# Nanobody variants against an AlpA family phage regulatory protein

The target was an AlpA family phage regulatory protein from Acinetobacter.

Target sequence: MQQYYRMYDLATTAARSSRIYTTKDGKTRIIKGRPEHKGLLPMGESTIWEKVRSGEFPKPIRLSERVTVWRQEDIQNWIESKAKARN

Starting nanobody (VHH), numbered sequentially along the chain: EVQLLESGGGEVQPGGSLRLSCAASGFTFSGFVMSWYRQAPGKQREWVSTIAMMDLWAYAESVKGRFTISRDNAKNTLYLQMSSLRAEDTAVYYCAADRDIPDDSHPDGKRDPFYWGQGTLVTVKP

Structure prediction before any mutation:
Amino acid sequence: MQQYYRMYDLATTAARSSRIYTTKDGKTRIIKGRPEHKGLLPMGESTIWEKVRSGEFPKPIRLSERVTVWRQEDIQNWIESKAKARN
Amino acid sequence: EVQLLESGGGEVQPGGSLRLSCAASGFTFSGFVMSWYRQAPGKQREWVSTIAMMDLWAYAESVKGRFTISRDNAKNTLYLQMSSLRAEDTAVYYCAADRDIPDDSHPDGKRDPFYWGQGTLVTVKP
Repeated sequence: MQQYYRMYDLATTAARSSRIYTTKDGKTRIIKGRPEHKGLLPMGESTIWEKVRSGEFPKPIRLSERVTVWRQEDIQNWIESKAKARN
Repeated sequence: EVQLLESGGGEVQPGGSLRLSCAASGFTFSGFVMSWYRQAPGKQREWVSTIAMMDLWAYAESVKGRFTISRDNAKNTLYLQMSSLRAEDTAVYYCAADRDIPDDSHPDGKRDPFYWGQGTLVTVKP
């Protein structure tokens, strides 16, 4: 059976620390950080979408109204093309 | 200090099997895309196989169905299981590592260097 991946499966996002800033009235606010998520590829979501738009990553398939996926074979072919460029 | 140390090469008869290992140190192994390359005498280095973070992989056409790439992130080790070996598989096999990610924390897309191992010789007798 053909394996399919969603963006969450593919993308890796780095951990982001919480940040603190001071408002005009002197109050301290916290921008909440997030933990690392390790996907199957070493790229983040925004990078993957940017590469899809530029043609540098395979286009996804819409399986249903709510499900957008990539075929495993298309991702494997993409990896091959990048790996062969290393000479 | 980054190190990639290949092992498991040797001499084998046609149709035989070997398992290559690549022990990695000096970087966060689980964050790297890992590859095998090979170079036969008098030929250019060629790509063999790549495995991304876990079990997303690709193979060169010449080795599909015969070679299996895998990784053990807990042991910082990359593997290549070779079977149905042929004389044309004779080469020095190299482990390689690359971290090709724009970090969300760094929108300008910083990238770590590409690393190579020293190689391990596989000889398939005629």

All structures and binding changes described here were predicted by computation, not measured.

## Round 1: S105M

Versus the starting design, S105M was predicted to bind equally well. Ser105, in the binder's CDR3, had only grazed target Ala14, so there was probably little to lose. The methionine variant could not be placed reliably on the target, and the starting design remained the current lead.

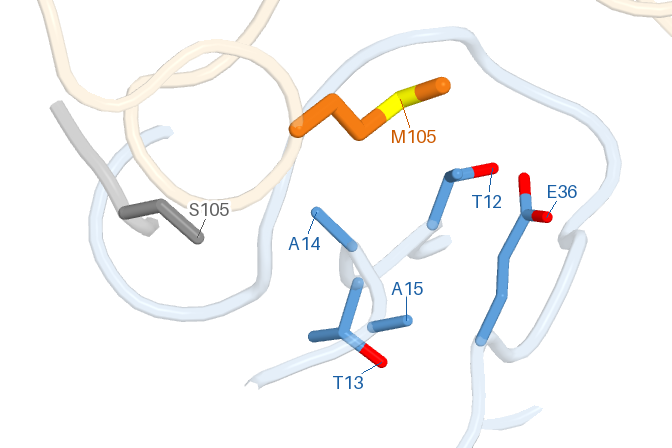
S105M overlaid on the earlier pose near target Thr13, Ala14 and Ala15, with the old side chain gray, the new one orange and target residues blue. These views use one predicted model apiece and draw its polar contacts as dashes; the discussion ignores those that don't recur across predictions.

## Round 2: T50S

Relative to the current lead, T50S seemed in the model to disfavor complex formation. Thr50 in CDR2 had rested against target Ile79. The variant's pose was uncertain, but serine lacks threonine's methyl group and may have covered that hydrophobic side chain less well. Thr50 was kept.

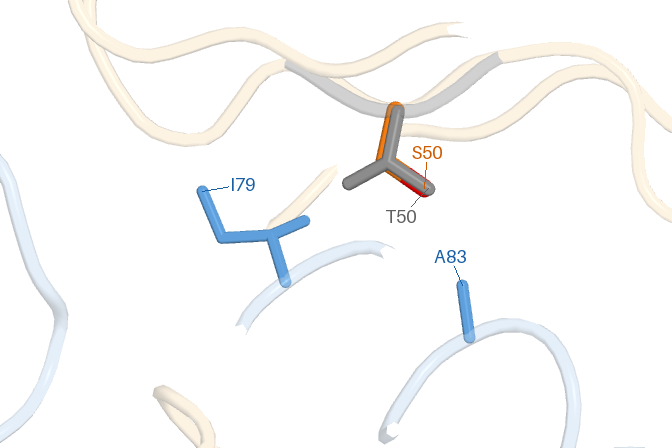
T50S overlaid on the earlier pose, beside target Ile79 and Ala83.

## Round 3: W57L

In terms of predicted binding, W57L was a step backward from the current lead. Trp57 in CDR2 had lain against target Gln76 and hydrogen-bonded to it through the backbone. Leucine could in principle keep that bond, so the large ring may have mattered for packing or loop shape. No dependable structure was available to check this, and Trp57 stayed.

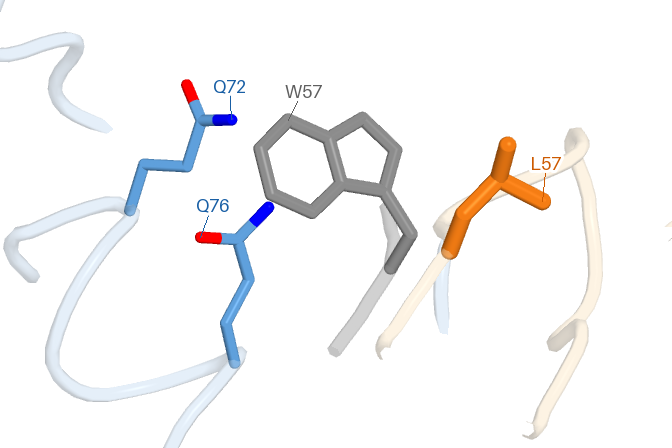
W57L with target Gln72 and Gln76.

## Round 4: R111D

In our computational screen, R111D was predicted to weaken binding, and it was set aside. Arg111 in CDR3 had sat near target Arg86, another positive charge, so an acid might have been expected to help. The variant had no reliable pose, and the old contact did not explain the result.

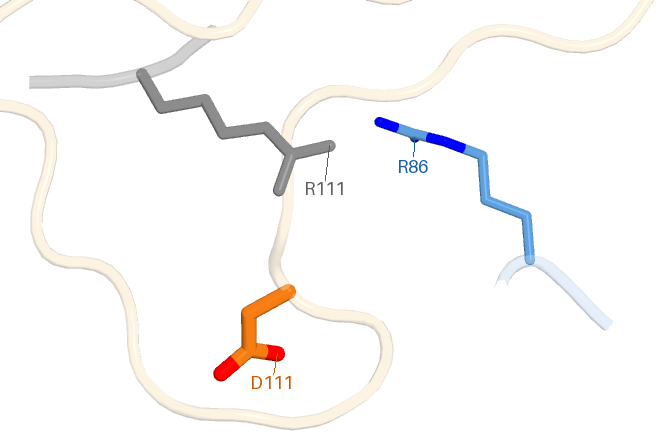
R111D overlaid on the earlier pose, near target Arg86.

## Round 5: A58D

When A58D was introduced into the current lead, modelled binding was weakened. Ala58 in CDR2 had nestled against target Gln76 and Ile79. The new arrangement was unresolved, but burying a carboxylate beside an isoleucine would probably cost hydration with little in return. Aspartate was not adopted.

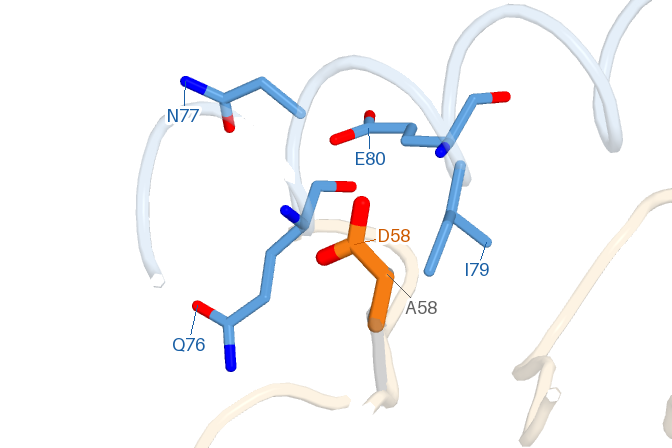
A58D overlaid on the earlier pose, with target Gln76, Ile79 and Glu80.

## Round 6: D98Q

D98Q made the binder a worse predicted partner for the target and was dropped. Asp98 in CDR3 had both touched target Arg86 and formed a salt bridge with it. Glutamine is longer and neutral, so loss of the charge pair was a likely cause, although the variant's contacts could not be assigned.

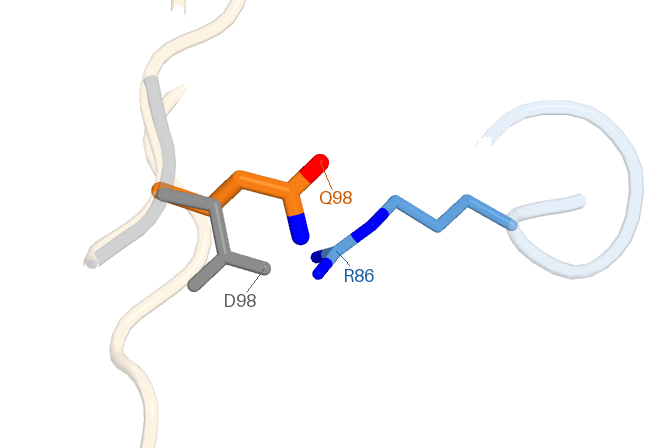
D98Q overlaid on the earlier pose, beside target Arg86.

## Round 7: L56I

Versus the current lead, L56I was predicted to bind worse. Leu56 in CDR2 had occupied a hydrophobic patch formed by target Tyr5, Leu40, Leu41, Ile75 and Ile79. Isoleucine is just as large and nonpolar but branches nearer the backbone, which suggested that shape mattered here. Its own placement was uncertain, and leucine was retained.

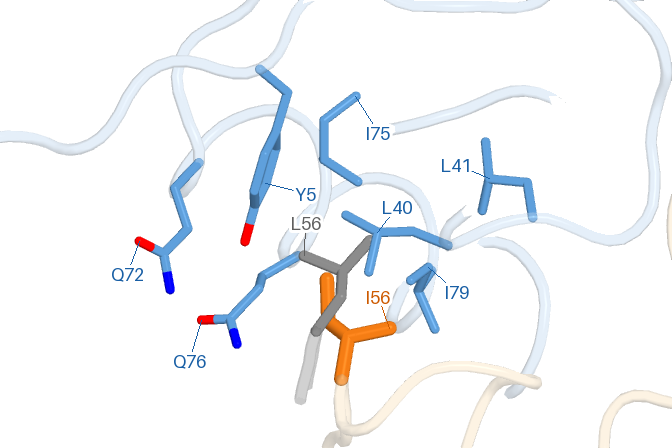
L56I among target Tyr5, Leu40, Leu41, Ile75 and Ile79.

## Round 8: A52R

Relative to the current lead, A52R was expected to disfavor complex formation. Ala52 in CDR2 had made only glancing contact with target Leu40 and Leu41. No trustworthy pose emerged for arginine, which may have been too bulky or too polar for this spot. Alanine stayed.

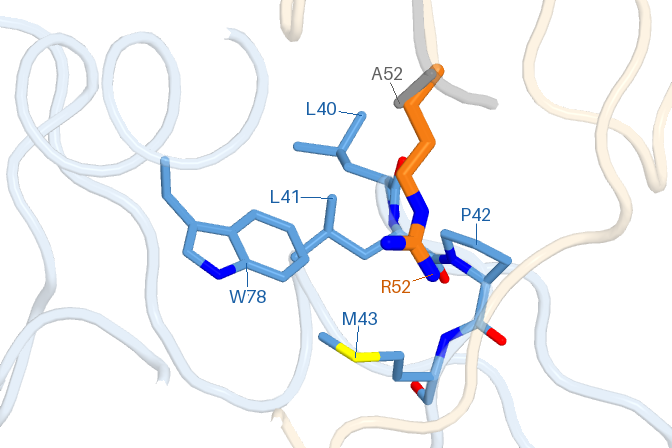
A52R overlaid on the earlier pose, near target Leu40, Leu41, Pro42 and Trp78.

## Round 9: D98N

In terms of computed binding, D98N fell behind the current lead and was not kept. Asparagine nearly matches the shape of binder Asp98 but cannot form its salt bridge with target Arg86. Even without a clear structure for the variant, this pointed to charge more directly than glutamine had.

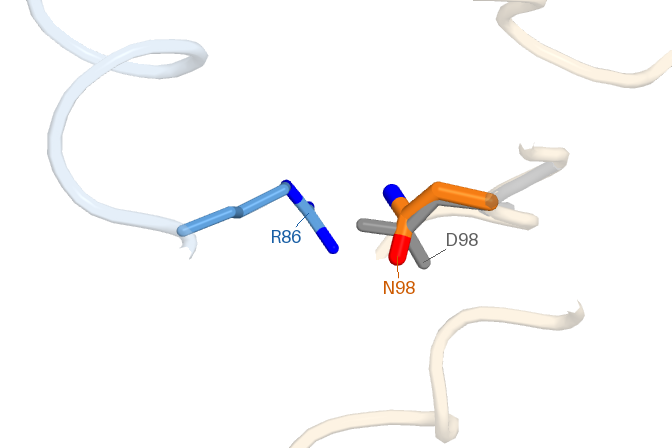
D98N overlaid on the earlier pose, next to target Arg86.

## Round 10: D98I

Our screen predicted that D98I would weaken binding, so the lead was unchanged. The variant's geometry was uncertain, but a branched hydrocarbon at this CDR3 position offers target Arg86 neither an opposite charge nor a side-chain hydrogen bond, which plausibly accounted for the loss.

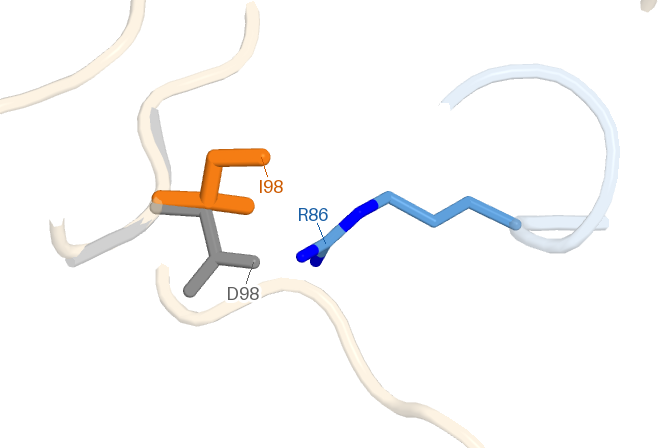
D98I overlaid on the earlier pose, with target Arg86.

## Round 11: L56Y

When L56Y was introduced into the current lead, predicted binding declined. Tyrosine brought a rigid ring and a hydroxyl to the position where binder Leu56 had met the target's hydrophobic patch. The complex could not be modelled with confidence, but as with isoleucine, a poorer fit seemed likely. Leu56 was kept.

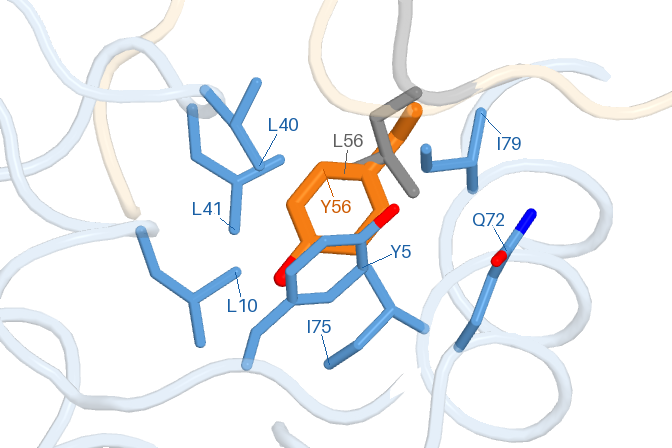
L56Y overlaid on the earlier pose, among target Tyr5, Leu40, Leu41, Ile75 and Ile79.

## Round 12: M53R

M53R made the nanobody bind worse in the prediction and was discarded. Met53 in CDR2 had lain along the target loop from Gly39 to Pro42, with a backbone-to-backbone hydrogen bond to Leu40. Arginine's position was unresolved. It is also long and flexible, but its charged tip probably suited this nonpolar stretch poorly.

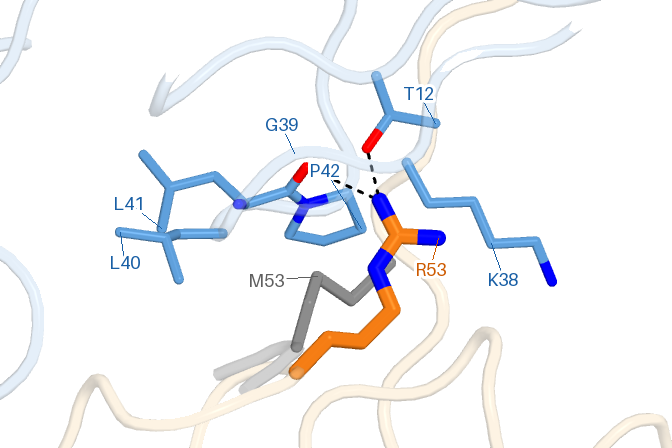
M53R with target Lys38, Gly39, Leu40, Leu41 and Pro42.

## Round 13: D98Y

Versus the current lead, D98Y was computed to bind worse. An aromatic ring can stack against arginine, but no reliable pose showed tyrosine doing so with target Arg86. Like the other replacements for binder Asp98, it removed the negative charge, the simplest shared explanation. Aspartate remained.

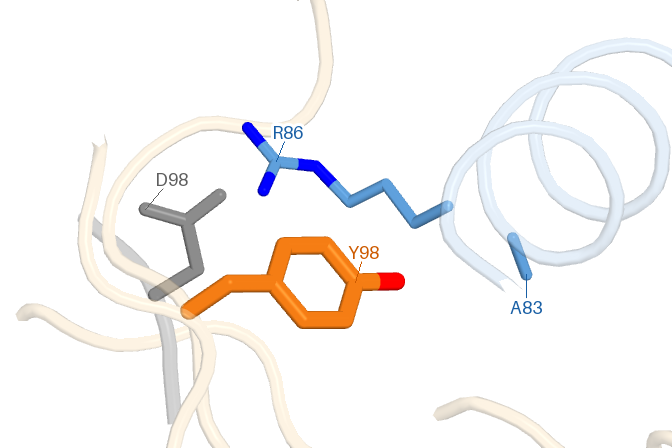
D98Y with target Ala83 and Arg86.

## Round 14: P102D

Relative to the current lead, P102D seemed in the model to favor complex formation by a large margin, and the variant became the new lead. Pro102 in CDR3 had leaned on target Thr47. Asp102 instead lay against target Lys51, Trp78 and Lys82 and formed salt bridges with both lysines, which apparently outweighed the like charge of nearby target Glu56.

Its neighbors gained contacts too. Binder Asp100 made a backbone hydrogen bond to target Arg86, and binder Ile101 reached target Trp78 and Ile79. Removing proline's backbone constraint may have helped the loop settle, an effect that could not be separated from the added charge.

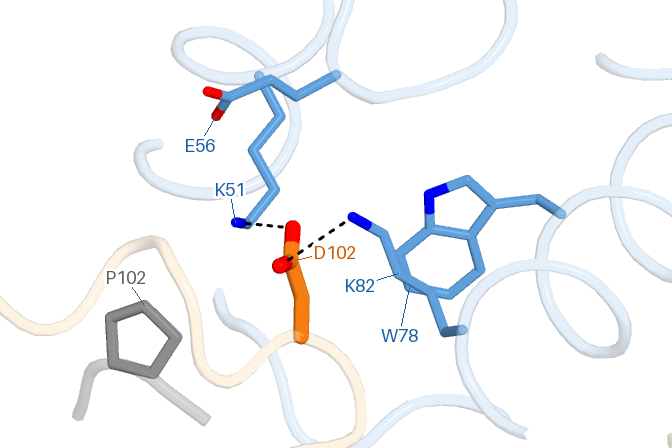
P102D with target Lys51, Glu56, Trp78 and Lys82, the old binder overlaid on the new pose.

## Round 15: R99N

In terms of predicted binding, R99N was neither a gain nor a loss against the current lead, which now carried P102D. Both side chains at this CDR3 position only brushed target Pro42. A hydrogen bond from binder Ser30 to target Lys38 disappeared without evident cost. Arg99 was retained.

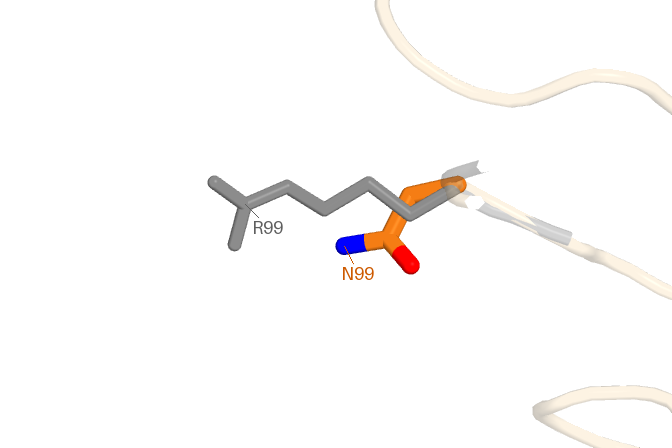
R99N, with no target residue close enough to be drawn.

## Round 16: A58V

In our computational screen, A58V was predicted to strengthen binding, and it joined P102D in the lead. Valine kept alanine's contacts with target Gln76 and Ile79 and probably filled the space more fully. Together with the aspartate result, this suggested room for modest nonpolar bulk.

The surrounding contacts also shifted. Binder Ala52 settled against target Leu40, while binder Leu56 exchanged target Leu41 and Ile79 for Gln72 and Gln76. Framework Tyr37 lost a contact with target Asn87.

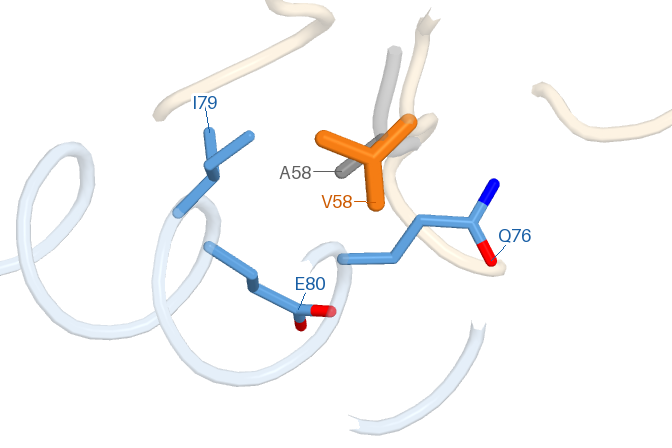
A58V with target Gln76, Ile79 and Glu80.

## Round 17: R111D

When R111D was introduced into the current lead, now carrying P102D and A58V, modelled binding was essentially unchanged. Neither residue at binder position 111 held a steady contact with the target. Binder Asp103 gained a salt bridge to target Arg86 without a net benefit, and the mutation was left out. It had been unfavorable in round 4, so its effect appeared to depend on the rest of the binder.

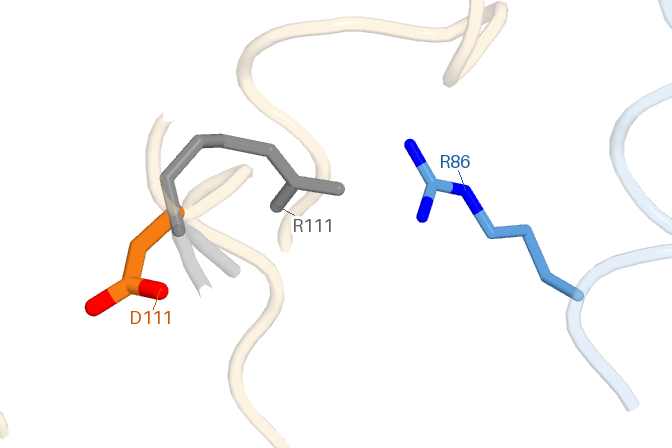
R111D with target Arg86.

## Round 18: D100M

D100M made the nanobody a better predicted binder and was carried forward. Asp100 in CDR3 had offered a backbone hydrogen bond to target Arg86. Met100 instead lay against target Trp78 and Lys82, and binder Asp98 regained close packing with target Arg86. Methionine's flexible, nonpolar chain probably suited the tryptophan ring and the hydrocarbon part of the lysine.

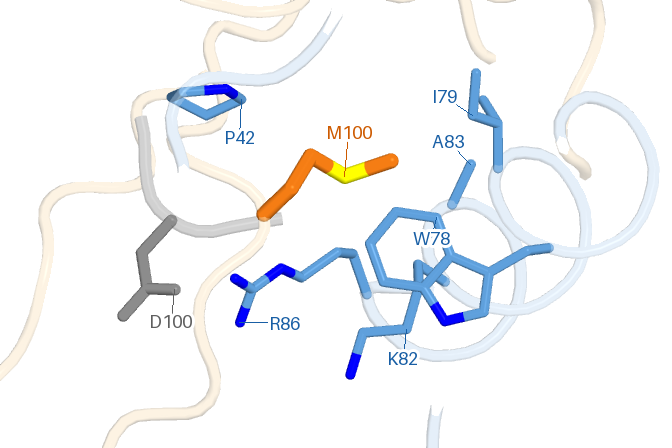
D100M with target Pro42, Trp78, Ile79, Lys82 and Arg86.

## Round 19: S105D

Versus the current lead, S105D was predicted to bind about equally well. Neither serine nor aspartate at this CDR3 position engaged the target consistently. As with methionine earlier, the site seemed too peripheral to matter, and Ser105 stayed.

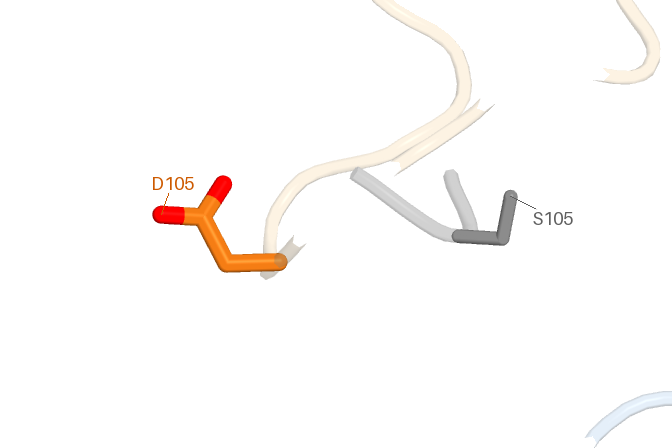
S105D with the old binder overlaid on the new pose and no target residue near enough to be drawn.

## The final design

The best design combined P102D, A58V and D100M. Its predicted binding was far better than that of the starting design, and its interface was modelled with confidence.

Final sequence: EVQLLESGGGEVQPGGSLRLSCAASGFTFSGFVMSWYRQAPGKQREWVSTIAMMDLWVYAESVKGRFTISRDNAKNTLYLQMSSLRAEDTAVYYCAADRMIDDDSHPDGKRDPFYWGQGTLVTVKP

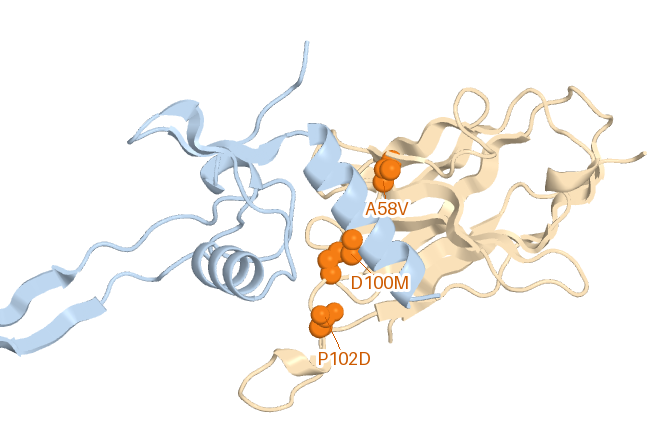
The whole final complex, with the target pale blue, the binder pale orange and the side chains changed by A58V, D100M and P102D as orange spheres.

## What this target wants from a binder

The predictions favored a closely fitted, largely nonpolar CDR2 against the target's Leu40 to Pro42 loop and the helix bearing Gln76 and Ile79. On the binder, that meant threonine at 50, a small alanine at 52, methionine at 53, leucine at 56, tryptophan at 57 and valine at 58, with backbone hydrogen bonds from positions 53 and 57. Framework Tyr37 and Trp47 covered the helix around target Ala83, and binder Phe114 met target Arg86, though these were never varied.

In CDR3, the predictions favored acids where they could pair directly with target bases: Asp98 with target Arg86, and Asp102 with target Lys51 and Lys82. Between them, position 100 did better with a nonpolar methionine against target Trp78. The changes tried at binder positions 99, 105 and 111 brought no gain.

The changes to avoid, by the same predictions, were removing the charge at binder position 98, putting arginine at 52 or 53 or aspartate at 58, trimming Thr50 or Trp57, and altering the shape of Leu56.